# Shaping a minibinder against an Aquimarina protein

The target is a carboxypeptidase regulatory-like domain-containing protein from Aquimarina.

Target sequence: MRSLLLLLFVATFLVSCKSQQKGEALSGNEDIEAITEDELLTGKVLGKRKKKMEYVAVKLVVDENTCMKAYTDKDGLYDFLINPSKLKADSYFEFVYKGYVKKQIPYSEIAENGTITLSTKGDVVTTTDYRLFYEAIRSCKDEL

Starting binder: NEEYLRIRERIDQRYDRRSKRLEEKRQRLGPAAEKEVEAEMNRVFDELLEDMREAARAFPPYAS

A model of the two together, with the target as the first chain:
Amino acid sequence: MRSLLLLLFVATFLVSCKSQQKGEALSGNEDIEAITEDELLTGKVLGKRKKKMEYVAVKLVVDENTCMKAYTDKDGLYDFLINPSKLKADSYFEFVYKGYVKKQIPYSEIAENGTITLSTKGDVVTTTDYRLFYEAIRSCKDEL
Amino acid sequence: NEEYLRIRERIDQRYDRRSKRLEEKRQRLGPAAEKEVEAEMNRVFDELLEDMREAARAFPPYAS
């Protein structure tokens, strides 16, 4: 309960004052969206025969110093709470689950609704590879 | 959900204790035990996955 109140407080704090100043002063550059608030970046993971894939590890590499992680739910859905202005052209996703080929895709190439289908045709991720990936992304930020 | 996150943390901590014990076994027994330890590590990890799925399904916002 208290952690939810903190999130609401921080989100409100980010919105109110900056939108007026930045919207008027800047000419379009990488800071165009600097005054936007956090948004929910949502997507879906399907597997063989369009099966909804539960507990797929999803790593979002924002930049060289920042990553986030999520795991898909029973409907194959994942989300990230992030300010879109922090995403770069070379930001990318990695989708990992045992028995499926690892998928890496640039953020700029994600479909409008973010639906990804994993393949079993190729070098599939082993249980060991998935376990190591799970451990490696523990240092990434939670999806919030 | 705070309760959900606490449950996930406990599952993760149990996994960490079990995996640490297996890594210590690998170090003690050396290369001869590597296949056995790796197989047991994967079984422990599969148990983690089952526990995490069960925890997620216990919280209605993820069920239809």

Every structure and binding effect described here is a computed estimate, presumably reasonable but never measured.

## The helices around target Arg131 and Glu135

The first mutant, Tyr15Ile + Tyr62Phe, is predicted to bind far worse than the starting binder. Tyr15, in the binder's first helix, hydrogen-bonds to target Glu135, while loop residue Tyr62 has no lasting partner. The mutant cannot be placed reliably on the target. Isoleucine lacks the hydroxyl for that bond, which makes position 15 the likelier cause.

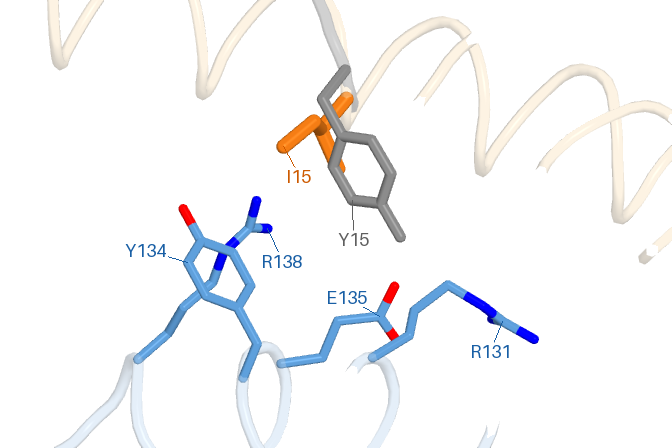
Tyr15Ile is overlaid on the earlier pose near target Tyr134 and Glu135, with the old side chain gray, the new one orange and target residues blue. Throughout, dashed lines are the polar contacts of just the one model drawn; only those that persist from model to model count as bonds in the text.

With Met41Glu + Asp46Ser, both in the second helix, predicted affinity rises sharply. Met41 only rests against target Arg131, whereas Glu41 keeps that packing and adds a salt bridge. Ser46 gives up a salt bridge to target Lys98. The binder also shifts, bringing its Leu49 from target Tyr130 to Tyr134 and pairing its Arg53 with target Glu54. Matching the charge of Arg131 plausibly helps, though neither swap is tested alone. This mutant becomes the current lead.

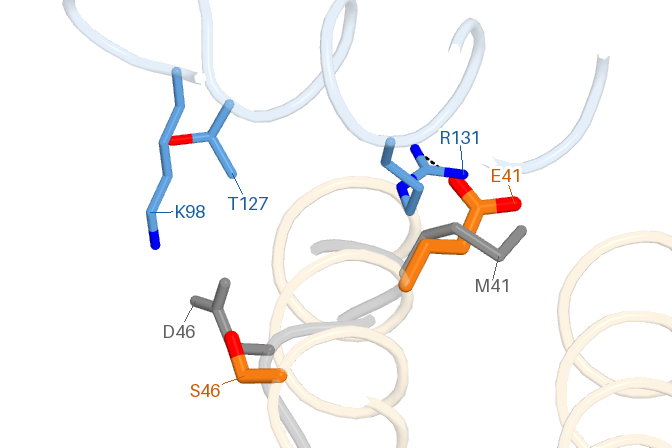
Met41Glu + Asp46Ser is shown with target Lys98, Thr127 and Arg131.

## The second helix's far end and the tail

Asp16Glu + Arg53Phe is predicted to weaken binding greatly. In the first helix, Glu16 preserves the salt bridge to target Arg138. Phe53 lies against target Glu54, Tyr55 and Lys74, but lacks arginine's salt bridge to Glu54 and the backbone hydrogen bond with Tyr55. As the binder moves, its Asn42 loses target Thr128 and its Met52 leaves Tyr55. The added packing apparently fails to repay these losses.

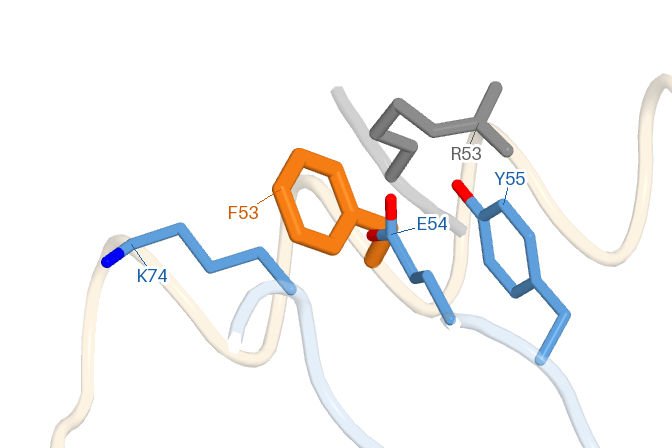
Arg53Phe is shown beside target Glu54, Tyr55 and Lys74.

The Ser19Gln + Ser64Arg mutant is expected to be a stronger binder. In the first helix, Ser19 only grazes target Glu135, and Gln19 does little more, brushing Arg131 as well. At the binder's tail, a previously idle position now packs against target Asp73 and forms salt bridges with Asp73 and Asp79. A long, positive side chain suits this acidic patch and probably explains the gain. Both swaps join the current lead.

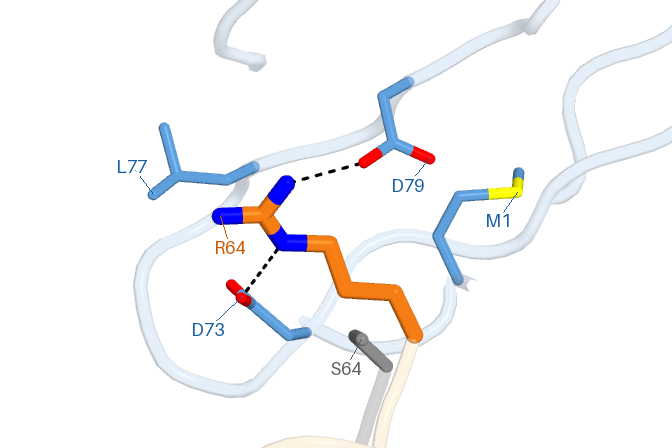
Ser64Arg is shown with target Asp73, Leu77 and Asp79.

## Polar contacts across the interface

For Glu41Met + Asn42Arg, the modelled interaction gets much weaker. The swaps remove the salt bridge to target Arg131 and an asparagine that packs against target Thr127 and hydrogen-bonds to Thr128 and Arg131. No dependable complex emerges, but a bulky positive residue facing Arg131 would plausibly be repelled.

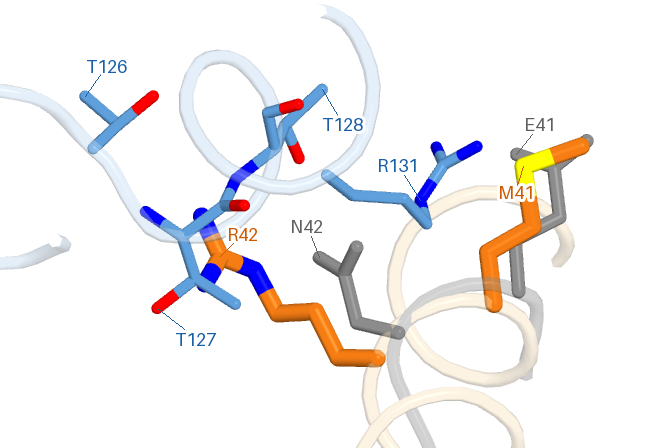
Glu41Met + Asn42Arg is overlaid on the earlier pose beside target Thr127, Thr128 and Arg131.

Predicted affinity falls with Asp12Ile + Asp16Asn. Both aspartates, a turn apart on the first helix, form salt bridges with target Arg138. Ile12 scarcely reaches it, Asn16 holds no steady contact, and the shifted binder brings its own Arg8 close to that positive charge. Leaving Arg138 with no acidic partner seems costly.

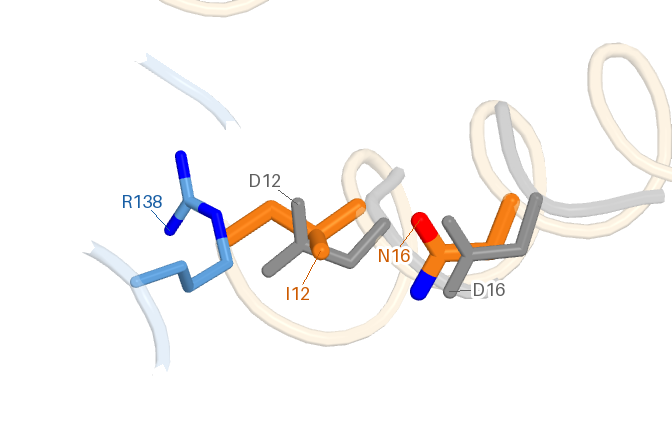
Asp12Ile + Asp16Asn is shown with target Arg138.

Tyr15Asp + Arg64His is expected to be a much weaker binder, and its position on the target is uncertain. Tyr15 packs against and hydrogen-bonds to target Glu135, where aspartate would set one acid near another. Histidine, shorter than arginine and mostly neutral, is probably a poor partner for target Asp73 and Asp79.

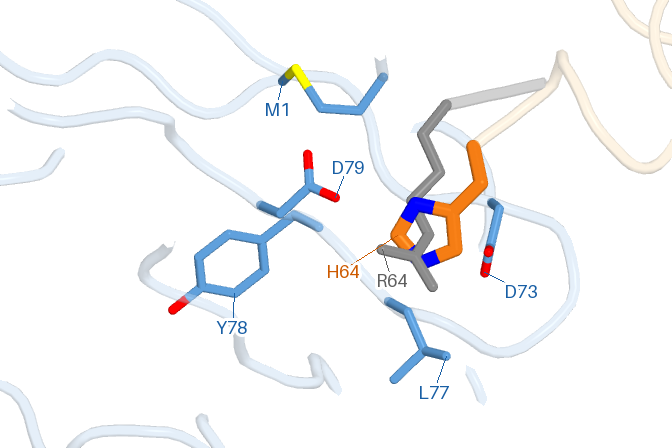
Arg64His is overlaid on the earlier pose near target Asp73, Leu77 and Asp79.

A large drop in predicted affinity follows Gln19Val + Arg64Gln. Val19 loses the glancing contacts with target Arg131 and Glu135, and neutral Gln64 no longer engages target Asp73 or Asp79. The tail's salt bridges look like the more substantial loss, suggesting that polarity without charge is insufficient there.

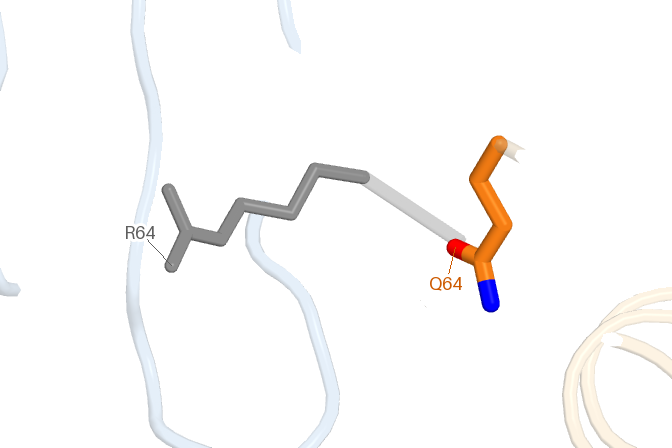
Arg64Gln is shown with the old binder laid onto the new pose and no target residue near enough to draw.

Glu38His + Arg53Asn is predicted to bind much worse. These swaps alter opposite ends of the second helix's contact surface: Glu38 packs against and hydrogen-bonds to target Thr128, while Arg53 lies along target Glu54 and Tyr55. Asparagine cannot replace the salt bridge to Glu54, although without a trustworthy structure the cause stays open.

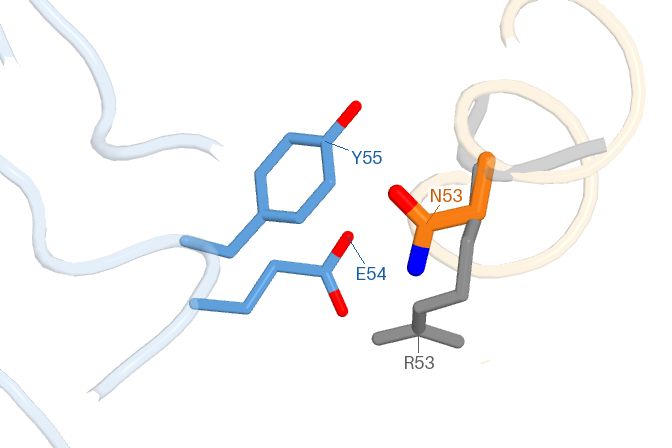
Arg53Asn is overlaid on the earlier pose beside target Glu54 and Tyr55.

## Along the second helix and the loop beyond

Ala55Arg + Pro61Gln leaves predicted binding about the same. Binder position 55 sits in the second helix and position 61 in the following loop, and neither holds a contact with the target before or after. That probably explains the tolerance. The swaps are not carried forward.

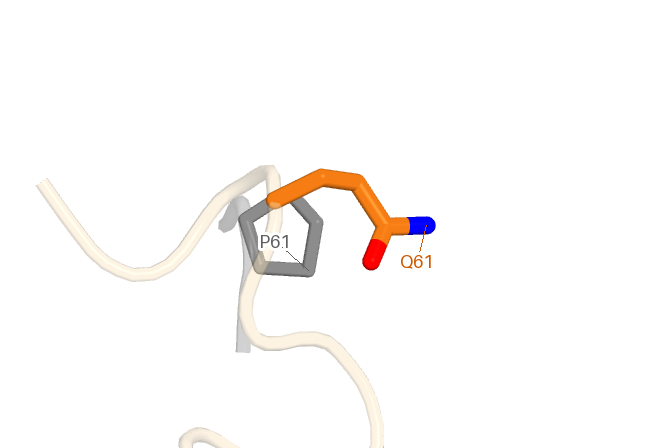
Pro61Gln is shown with no target residue near enough to draw.

The modelled interaction becomes far weaker with Glu38Lys + Met52Ala. Lys38 only skims target Thr128 and cannot accept a hydrogen bond as the glutamate side chain can. Ala52 appears too short to reach target Tyr55, against which methionine packs. Either loss could contribute.

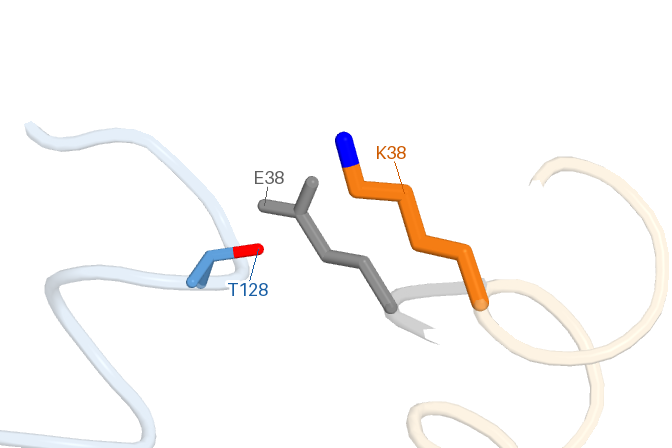
Glu38Lys is shown beside target Thr128.

Arg53Tyr + Arg64Ile is predicted to weaken binding severely. The binder shifts, and Tyr53 still lies against target Glu54 and Tyr55 but forms no salt bridge. Ile64 lets go of target Asp73 and Asp79. Both sites are acidic, so the removal of positive charge is a reasonable explanation.

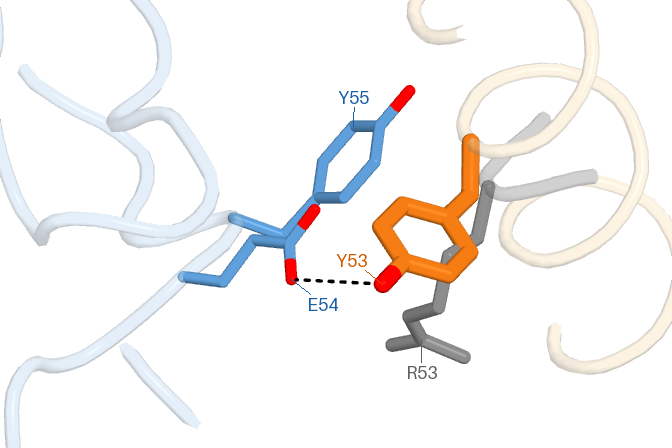
Arg53Tyr is shown with target Glu54 and Tyr55.

## The surface around target Tyr134

Predicted affinity falls steeply for Asp16Gly + Phe45Tyr, which yields no reliable binding arrangement. Glycine removes a salt bridge to target Arg138 and tends to loosen helices. Phe45, midway along the second helix, nestles among target Tyr130, Arg131 and Tyr134, where an added hydroxyl may find neither room nor a partner.

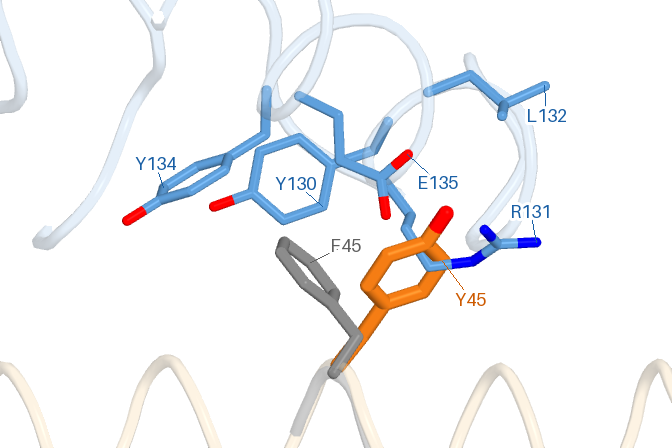
Phe45Tyr is overlaid on the earlier pose among target Tyr130, Arg131 and Tyr134.

The Glu38His + Leu49Tyr mutant is expected to be a far weaker binder. Leu49 fits against target Tyr55, Tyr130 and Tyr134, and a rigid, larger ring might crowd them. Histidine may also disrupt the hydrogen bond to target Thr128. The mutant's placement is too uncertain to confirm either idea.

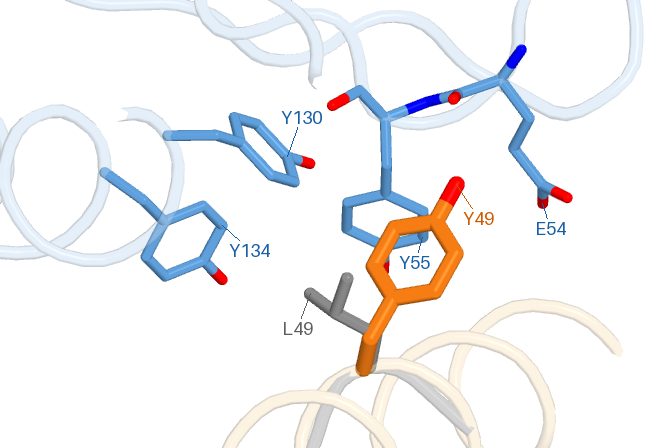
Leu49Tyr is overlaid on the earlier pose among target Tyr55, Tyr130 and Tyr134.

Gln19Asn + Glu41Trp is predicted to bind far worse. Asn19 turns a faint contact with target Glu135 into a hydrogen bond, but Trp41 leans on target Arg131 without a salt bridge. The binder shifts, and its Glu38 stops packing against target Thr128. Bulk at position 41 seems a poor substitute for charge.

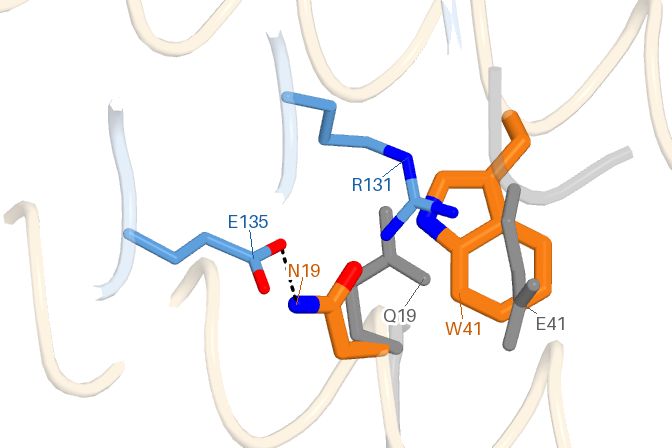
Gln19Asn + Glu41Trp is shown with target Arg131 and Glu135.

With Glu41Asp + Phe45Trp, the modelled interaction weakens greatly and no convincing complex forms. Each swap preserves chemical class but changes size. Aspartate may fall short of target Arg131, while tryptophan may overfill the space that phenylalanine occupies by target Tyr130 and Tyr134.

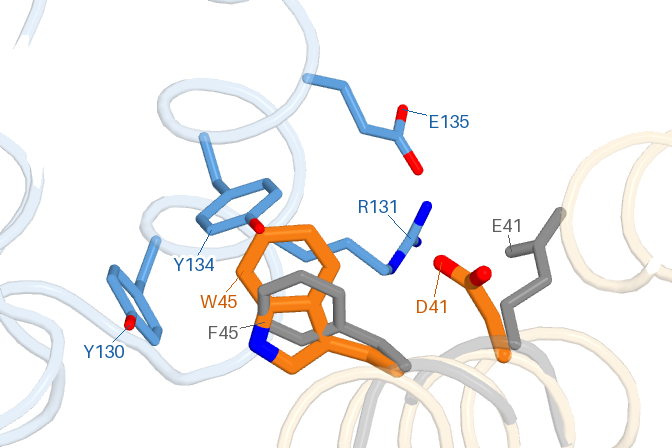
Glu41Asp + Phe45Trp is overlaid on the earlier pose near target Tyr130, Arg131 and Tyr134.

Asp12Trp + Leu48Phe is predicted to strengthen binding. Trp12 trades a salt bridge with target Arg138 for packing against Arg138 and Tyr134, and Phe48, in the second helix, keeps leucine's contact with Tyr134. Meanwhile, binder Glu9 gains a salt bridge to Arg138, and Asp16 retains its own. The rings plausibly cover this surface more fully while the arginine's charge stays balanced, though their separate effects are unknown. Both swaps enter the current lead.

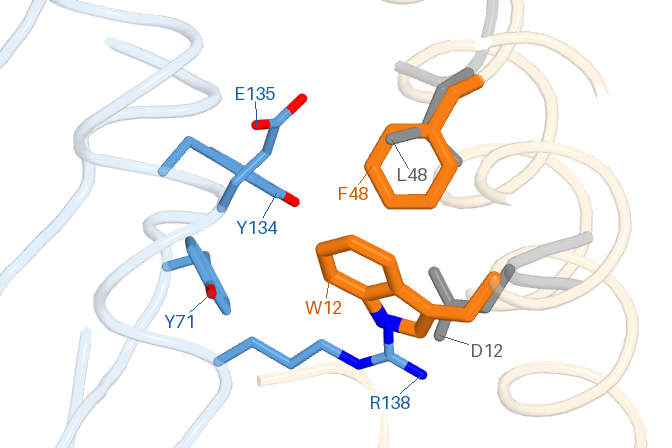
Asp12Trp + Leu48Phe is shown with target Tyr71, Tyr134, Glu135 and Arg138.

## The whole interface

The best design of the series carries Asp12Trp + Ser19Gln + Met41Glu + Asp46Ser + Leu48Phe + Ser64Arg and is predicted to bind far better than the start.

Final binder: NEEYLRIRERIWQRYDRRQKRLEEKRQRLGPAAEKEVEAEENRVFSEFLEDMREAARAFPPYAR

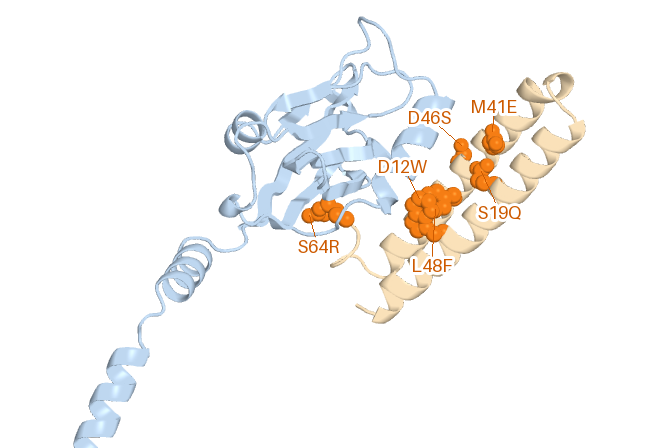
The final complex is shown with the target pale blue, the binder pale orange and side chains that differ from the start as orange spheres.

The predictions favor a hydrophobic center, with binder Trp12, Phe45, Phe48 and Leu49 gathered around target Tyr134. Around it they favor complementary charges: Glu41 for target Arg131, Glu9 and Asp16 for target Arg138, Arg53 for target Glu54, and Arg64 for target Asp73 and Asp79. Binder Tyr15 supplies a hydrogen bond to target Glu135, as Glu38 and Asn42 do to target Thr128.

Because swaps come in pairs, advice on single positions remains an inference. The predictions argue against removing positive charge at binder positions 53 and 64, neutralizing or shortening Glu41, enlarging Phe45 or Leu49, replacing those hydrogen-bonding residues, and leaving target Arg138 without an acidic partner.